The target was a DUF4440 domain-containing protein.

Target sequence: MPSMHDRIREDLIIKERALWTALTSADPGPAIEKLSHQEVNMIFPQTPILTLEGENKIQDAVKPPFHRFDTYSLDEVRVIIIDLMAGTVTYRVTATRGNKTYRANGSTTWQQASDGEWRIICHQETLV

Starting antibody Fv, with heavy (HC) and light (LC) chains each numbered sequentially: VH: EVTLKESGPALVKPTQTLTLTCTFSGFSPGTGIGDAGWIRQPPGKALEWLANIHLEDKTFYNPSLKNRLTISKDTSKNQVVLTMTNMDPVDTATYYCARATYFGYDVWGQGTMVTVSS VL: DIQMTQSPSSLSASVGDRVTITCLASEDIENDLAWYQQKPGKAPKLLIYAADRLESGVPSRFSGSGSGTDYTLTISSLQPEDFATYYCQQSYGTTITFGGGTKVEIK

Predicted complex (target, then binder):
Amino acid sequence: MPSMHDRIREDLIIKERALWTALTSADPGPAIEKLSHQEVNMIFPQTPILTLEGENKIQDAVKPPFHRFDTYSLDEVRVIIIDLMAGTVTYRVTATRGNKTYRANGSTTWQQASDGEWRIICHQETLV
Amino acid sequence: EVTLKESGPALVKPTQTLTLTCTFSGFSPGTGIGDAGWIRQPPGKALEWLANIHLEDKTFYNPSLKNRLTISKDTSKNQVVLTMTNMDPVDTATYYCARATYFGYDVWGQGTMVTVSS
Amino acid sequence: DIQMTQSPSSLSASVGDRVTITCLASEDIENDLAWYQQKPGKAPKLLIYAADRLESGVPSRFSGSGSGTDYTLTISSLQPEDFATYYCQQSYGTTITFGGGTKVEIK
Repeated sequence: MPSMHDRIREDLIIKERALWTALTSADPGPAIEKLSHQEVNMIFPQTPILTLEGENKIQDAVKPPFHRFDTYSLDEVRVIIIDLMAGTVTYRVTATRGNKTYRANGSTTWQQASDGEWRIICHQETLV
Repeated sequence: EVTLKESGPALVKPTQTLTLTCTFSGFSPGTGIGDAGWIRQPPGKALEWLANIHLEDKTFYNPSLKNRLTISKDTSKNQVVLTMTNMDPVDTATYYCARATYFGYDVWGQGTMVTVSS
Repeated sequence: DIQMTQSPSSLSASVGDRVTITCLASEDIENDLAWYQQKPGKAPKLLIYAADRLESGVPSRFSGSGSGTDYTLTISSLQPEDFATYYCQQSYGTTITFGGGTKVEIK
């Protein structure tokens, strides 16, 4: 029988794929906002720390040509369970846009909110 | 830290095939050479893109030169190779290789001058 | 094929001047535009990517702007070391096209 930890791992992998699927959509901002905690921080290569509010907004960064992609593939996916309500997903990502290839190591910390939904607390990508 | 160096002949006769090699050095172990491109510049003229080669040997070519160009990688030698067939005096230029990233060509070789004359 | 029309082809300016160089794409390139600086006898150097993002180590007097088909490189206070030729470059889709270049001469 799958353990509670196995179920959390599966759920967080699905959530991580939902983030990257949103980054391949026509307008990632709304979907990423729904996936995110109100206090989320996102750190992409060569950007300031991004938030949903303030000067450096996630919604502005996830538009073409910066951080919006045509395809993605996640490899070496691992989940580190912090507790029953929090976990970190790590992986290697390869994403494409036209004639450009993006390669990074990624990590996302997810927290389950009181409504039962997992939301991003912190997300970071480092160029490979 | 990453550096690129072009090598090949300085003089080519019309109709011959040009072969240029770009050698990558200074990158972290295990990261490989990544994506690369070739750009040329005739004396006193603008930059002209020739070709790119990306992950899994996916290639992109300038449409006006596509029938004359082949780009390939030799990962065992950390090299990217460009061939250009049927050279003509108008192809006289400095040929650059450059590292292609999602953000642009961030590292360039110093360039190699290729003169095409009889 | 996407054409890039860069203007002016050359300009002369004094140290301290604000310099503006424009690049017009033949179709919407969705901010897939880079700017390069090339000094005589040297390889080009990346200044700006994604239309308005400054490459690491590039002085803050350089800035990029624009969207759609119209893009601009601005040097807010021209320095003697900014004598160079500047190129825009589109990378939308599967092709890459450079503009014709703008030679900046310092009076």

All structures described here, and all gains, losses and neutral effects, were estimated by computation rather than measured.

## Trial 1

HC Asp35Leu/LC Tyr49Asn was predicted to weaken binding, and the starting design remained the parent. HC Asp35 had hydrogen-bonded to target Thr101, while the framework residue LC Tyr49 had lain against target Gln46 and hydrogen-bonded to it. Leucine has no polar side-chain group, and asparagine lacks the reach of tyrosine, so either could have contributed. The variant could not be placed reliably on the target.

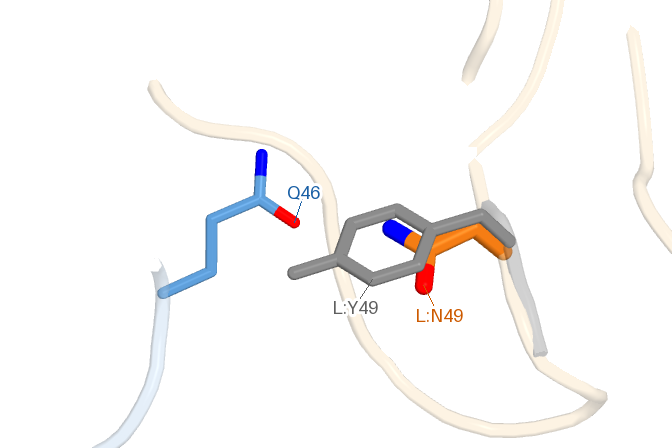
LC Tyr49Asn beside target Gln46, with the old side chain in gray, the new one in orange and the target in blue. Here and below, any dashes link polar atoms that lie close in one sampled model; the text goes by what most predictions agree on, which may be fewer bonds.

## Trial 2

HC Tyr102Leu/LC Asn31Asp gave a large predicted loss and no dependable model of the complex. In the parent, HC Tyr102 of CDR-H3 had hydrogen-bonded to the backbone of target Pro65 and Arg68 and nestled against target Phe69, Arg97, Lys100, Thr101 and Tyr102. LC Asn31 of CDR-L1 had rested on target Pro65. Removing such a well-surrounded ring was plausibly costly, although this trial did not separate the substitutions.

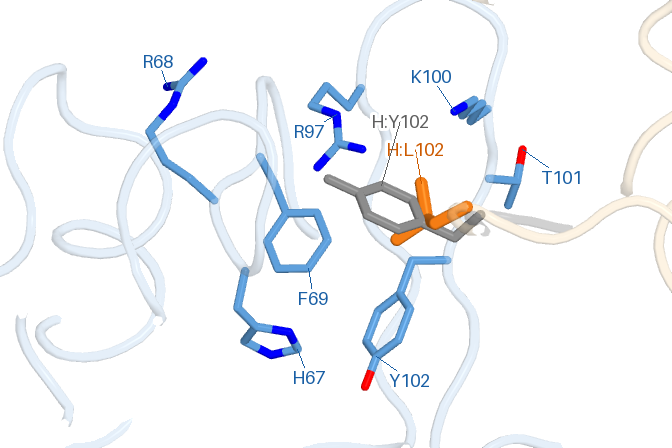
HC Tyr102Leu among target residues including Arg68, Phe69, Arg97, Lys100 and Tyr102.

## Trial 3

LC Glu30Met, in CDR-L1, was predicted to be neutral and was not adopted. A salt bridge to target Arg97 gave way to packing against target Pro64. Elsewhere, HC Tyr102 gained a hydrogen bond to target Arg97, and LC Gly93 lost one to target Asn99. These changes may have offset each other, or the salt bridge may have contributed little.

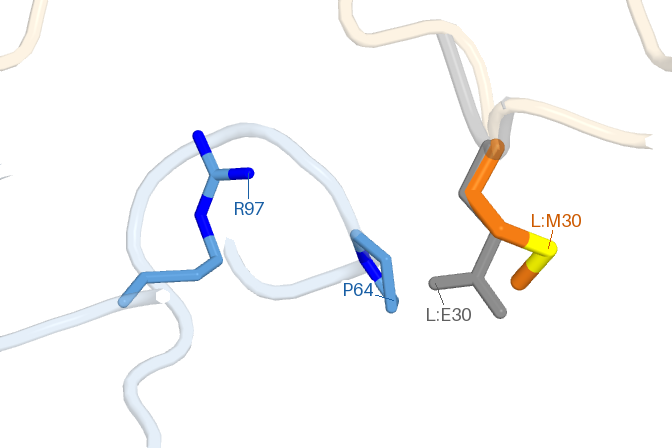
LC Glu30Met with target Pro64 and Arg97.

## Trial 4

HC Phe103Leu was expected to hurt binding severely. This CDR-H3 phenylalanine had made hydrophobic contact with target Leu127, and the variant had no reliable binding orientation. Because leucine is also nonpolar, the result suggested that the size or flat shape of the ring mattered as well.

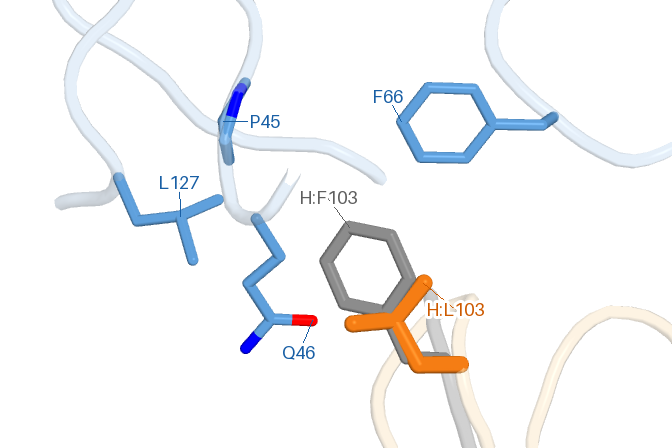
HC Phe103Leu superimposed on the parent's pose, near target Pro45, Gln46, Phe66 and Leu127.

## Trial 5

LC Asp32Ile was predicted to be strongly deleterious. The CDR-L1 aspartate had formed salt bridges with target Arg97 and Lys100. The variant's contacts could not be established, but a branched aliphatic side chain would probably crowd these charged groups while offering nothing to stabilize them.

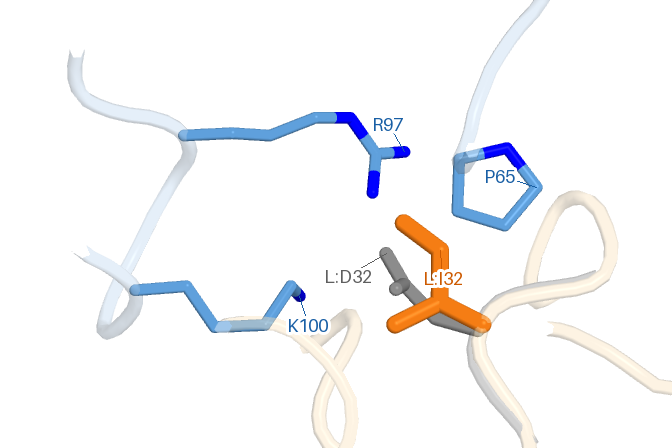
LC Asp32Ile overlaid on the parent's pose, with target Pro65, Arg97 and Lys100.

## Trial 6

LC Ser91Asp was predicted to strengthen binding, and the variant became the parent. The CDR-L3 serine had hydrogen-bonded to target Lys100, whereas aspartate lay against that lysine and formed a salt bridge with it. Giving the lysine a charged partner apparently outweighed the loss of a hydrogen bond between the LC Thr95 backbone and target Asn99.

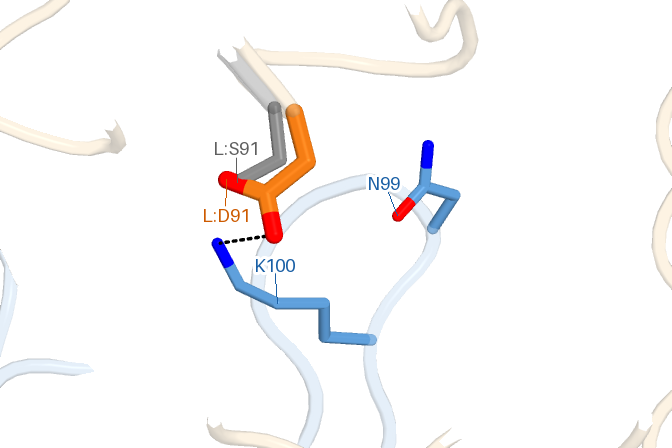
LC Ser91Asp with target Asn99 and Lys100.

## Trial 7

LC Asp91Leu produced a large predicted loss, so aspartate was retained. Leucine still touched target Lys100 but could not form the salt bridge. HC Tyr102 also lost contact with target Thr101, as did HC Phe103 with target Leu127. Together, serine, aspartate and leucine suggested that this site favored a polar partner for the lysine, preferably an acidic one.

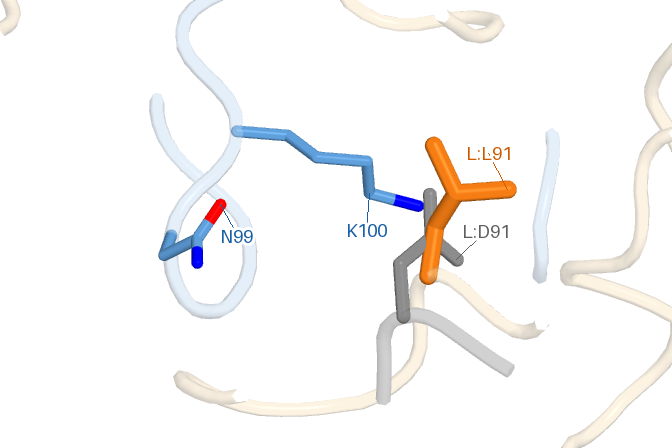
LC Asp91Leu with target Asn99 and Lys100.

## Trial 8

With LC Asn31Tyr, predicted binding was essentially unchanged, and the parent was kept. The ring extended the contact with target Pro65 to the neighboring Pro64, while LC Ile96 lost its contact with target Asn99. Aromatic rings often stack well on proline, but covering more surface from this position brought no net benefit.

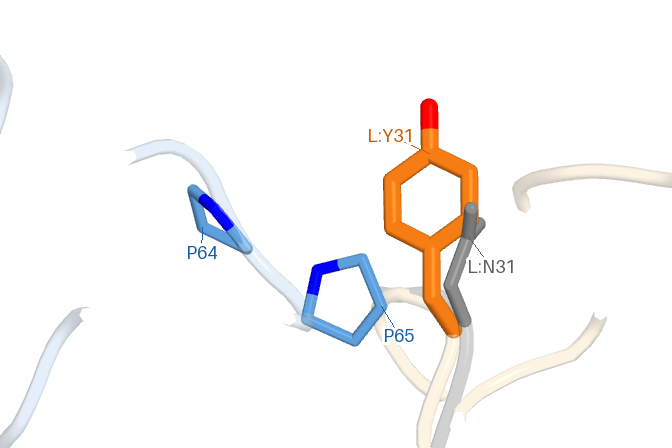
LC Asn31Tyr beside target Pro64 and Pro65.

## Trial 9

LC Ala50Ile/Thr94Arg was predicted to weaken binding greatly. In CDR-L2, isoleucine kept alanine's contact with target Pro65 and also reached target Phe66. In CDR-L3, arginine only grazed target Asn99, as threonine had. HC Tyr102 gained a hydrogen bond to target Arg97, but LC Glu30 lost its salt bridge to that residue, and target Asn99 lost its backbone hydrogen bond with LC Gly93 and its packing with LC Ile96. Either added bulk or positive charge near a basic surface might have been responsible.

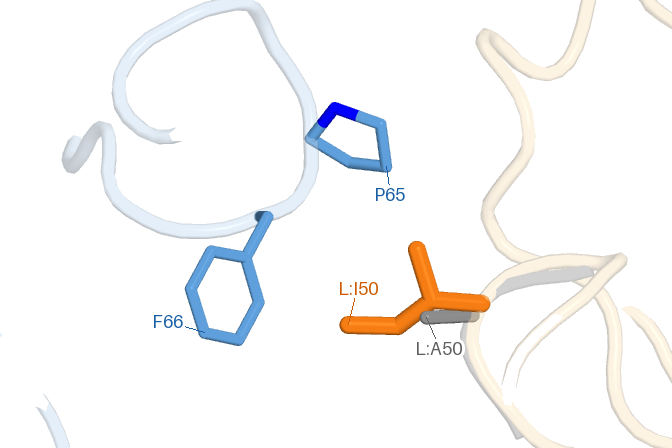
LC Ala50Ile beside target Pro65 and Phe66.

## Trial 10

For LC Asn31His/Tyr92Val, the predicted loss was large. Histidine rested on target Pro65 as asparagine had, while valine gave up the tyrosine's marginal contact with target Arg97. HC Tyr102 gained hydrogen bonds to target Arg97 and the target Phe66 backbone, but HC Leu55 no longer met target Arg103, and LC Glu30 lost its salt bridge. These contacts did not readily explain the size of the effect or show which substitution caused it.

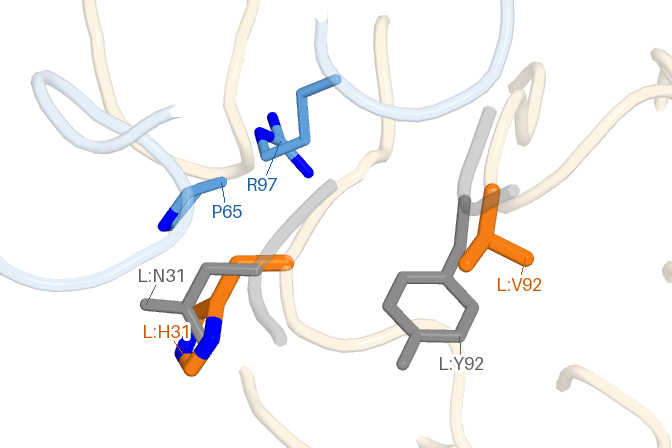
LC Asn31His/Tyr92Val with target Pro65 and Arg97.

## Trial 11

LC Ala50Lys was expected to hurt binding. Where alanine had sat against target Pro65, lysine hydrogen-bonded to the proline's backbone, but it also brought a positive charge close to target Arg97 and Lys100. Repulsion probably outweighed the new bond. The contact between HC Leu55 and target Arg103 was lost as well.

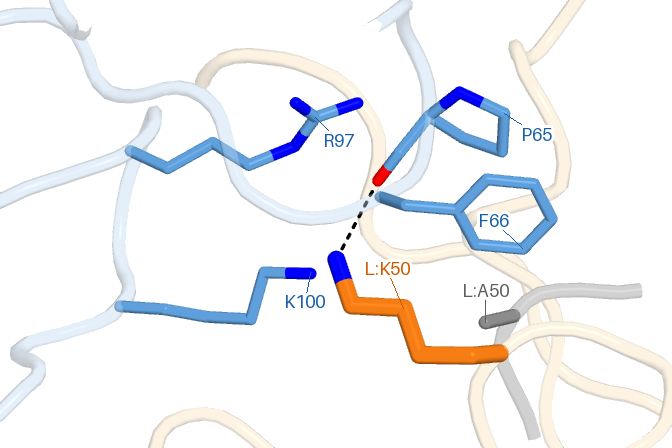
LC Ala50Lys with target Pro65, Phe66, Arg97 and Lys100.

## Trial 12

LC Asp32Glu was predicted to be deleterious. Glutamate preserved the salt bridges to target Arg97 and Lys100 and added packing against target Pro65 and Arg97, while HC Tyr102 gained a hydrogen bond to the target Phe66 backbone. The contacts therefore did not explain the outcome. The longer, more flexible side chain may have been costlier to hold in place.

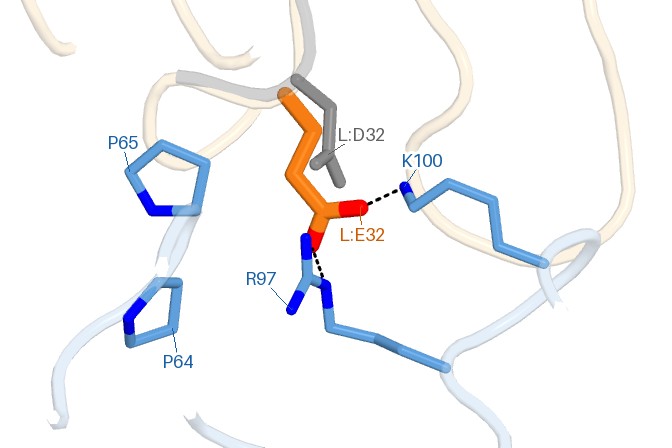
LC Asp32Glu with target Pro64, Pro65, Arg97 and Lys100.

## Trial 13

HC His54Asn, in CDR-H2, led to a predicted loss. Histidine had hydrogen-bonded to target Thr101 and the backbone of target Asn99, whereas asparagine scarcely reached either. HC Asp35 and Leu55 made new contacts with target Thr101, but the salt bridges from HC Asp35 to target Arg103 and from LC Glu30 to target Arg97 disappeared, as did LC Ile96 packing. The shorter amide seemed unable to span the positions linked by the imidazole.

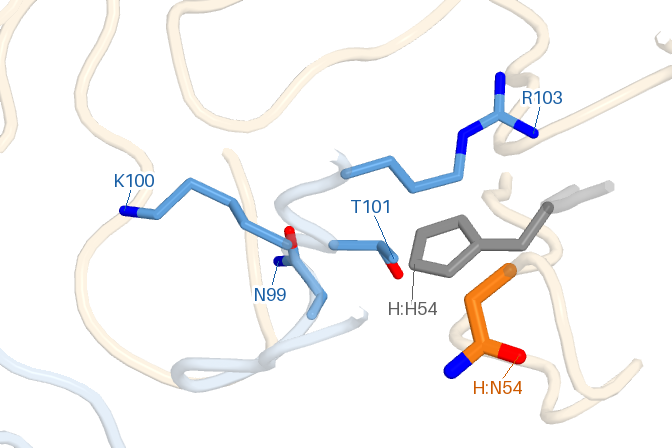
HC His54Asn with target Asn99, Lys100, Thr101 and Arg103.

## Trial 14

LC Asn31Gly was predicted to be beneficial and joined LC Ser91Asp in the parent. Glycine kept only a trace of asparagine's contact with target Pro65, and LC Ile96 no longer lay against target Asn99, so the contacts offered no explanation. Given the neutral result with tyrosine, side-chain packing here may have mattered less than the backbone conformations that glycine permits.

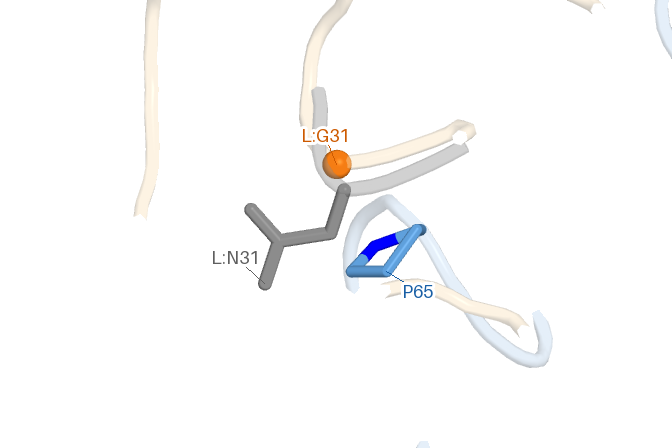
LC Asn31Gly beside target Pro65.

## Trial 15

HC Leu55Glu/LC Asp32Tyr yielded a predicted gain, and both substitutions were carried forward. In CDR-H2, glutamate replaced leucine's packing against target Arg103 with a salt bridge. LC Tyr32 gave up the aspartate's salt bridges but lay across target Pro64, Pro65 and Arg97.

Target Arg97 also changed partners. It lost its salt bridge with LC Glu30 and its packing with HC Tyr102, but gained a salt bridge with LC Asp91 and hydrogen bonds to the backbones of LC Asp91 and Tyr92. LC Asp91, absent when isoleucine was tried at LC position 32, may thus have made the acid at that position dispensable. Neither substitution was tested alone, so the gain could not be assigned to either.

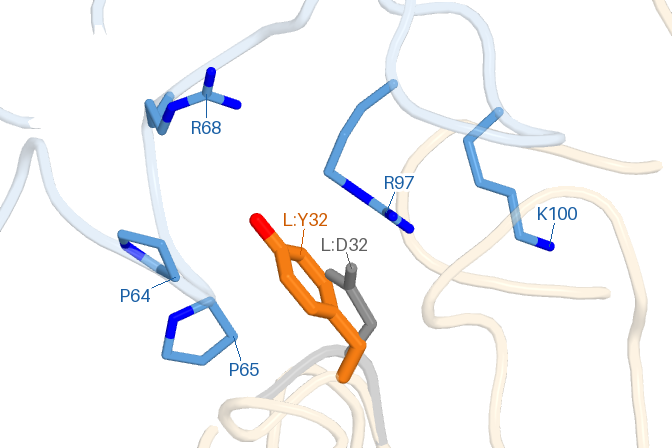
LC Asp32Tyr with target Pro64, Pro65, Arg68, Arg97 and Lys100.

## Trial 16

HC Tyr102Leu, this time alone, was predicted to weaken binding sharply and was not kept. Leucine still met target Phe69, Lys100 and Tyr102, but not target Thr101. HC Asp35 exchanged its salt bridge to target Arg103 for contacts with target Thr101, HC His54 lost its hydrogen bond to target Asn99, and HC Phe103 lost contact with target Leu127. The tyrosine appeared both to fill its own site and to hold neighboring contacts in register, so its removal may have sufficed to explain trial 2.

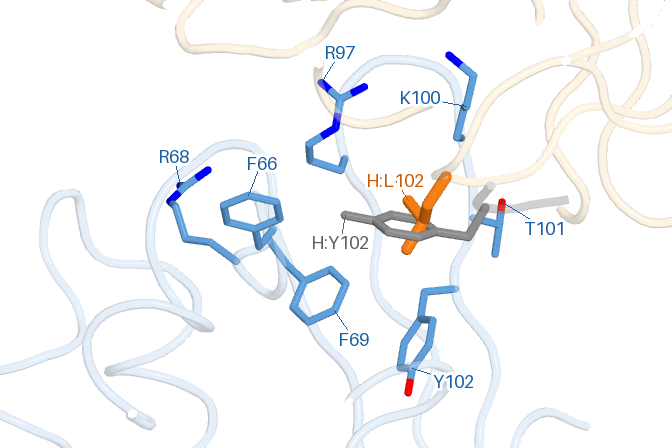
HC Tyr102Leu among target residues including Phe69, Lys100, Thr101 and Tyr102.

## The final design and the target's preferences

The best design was that of trial 15, which carried HC Leu55Glu and LC Asn31Gly/Asp32Tyr/Ser91Asp. It was predicted to bind far more strongly than the starting design, and its interface was modelled with confidence.

Final sequence: VH: EVTLKESGPALVKPTQTLTLTCTFSGFSPGTGIGDAGWIRQPPGKALEWLANIHEEDKTFYNPSLKNRLTISKDTSKNQVVLTMTNMDPVDTATYYCARATYFGYDVWGQGTMVTVSS VL: DIQMTQSPSSLSASVGDRVTITCLASEDIEGYLAWYQQKPGKAPKLLIYAADRLESGVPSRFSGSGSGTDYTLTISSLQPEDFATYYCQQDYGTTITFGGGTKVEIK

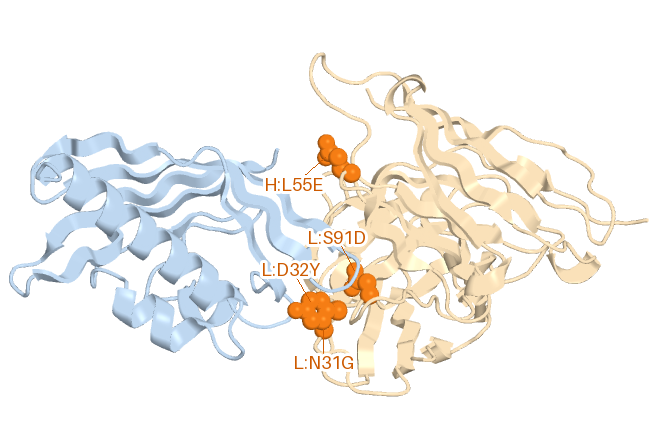
The final complex, with the target in pale blue, the binder in pale orange and the side chains that differ from the start as orange spheres.

The predictions favored a binder that met the target's basic residues with well-placed acids. Aspartate at LC position 91 paired with target Arg97 and Lys100, while HC Asp35, Glu55 and Glu56 engaged target Arg103. Between these sites, HC Asn52, HC His54 and the CDR-L3 backbone hydrogen-bonded to target Asn99, and histidine was preferred to asparagine at HC position 54.

Aromatic side chains carried much of the remaining interface. HC Tyr102, set against target Phe69 and Lys100 to Tyr102, and HC Phe103, against target Leu127, were both strongly preferred to leucine. Near target Pro64 and Pro65, the predictions favored glycine at LC position 31 and retention of alanine at LC position 50, and they accepted tyrosine at LC position 32 in the company of LC Asp91 and HC Glu55.

The changes to avoid, according to the predictions, were aliphatic replacements for the CDR-H3 aromatics at HC positions 102 and 103 or for the acids facing target Lys100, lengthening LC Asp32 to glutamate, and placing positive charge beside target Arg97 and Lys100. Additional contact alone did not reliably improve predicted binding.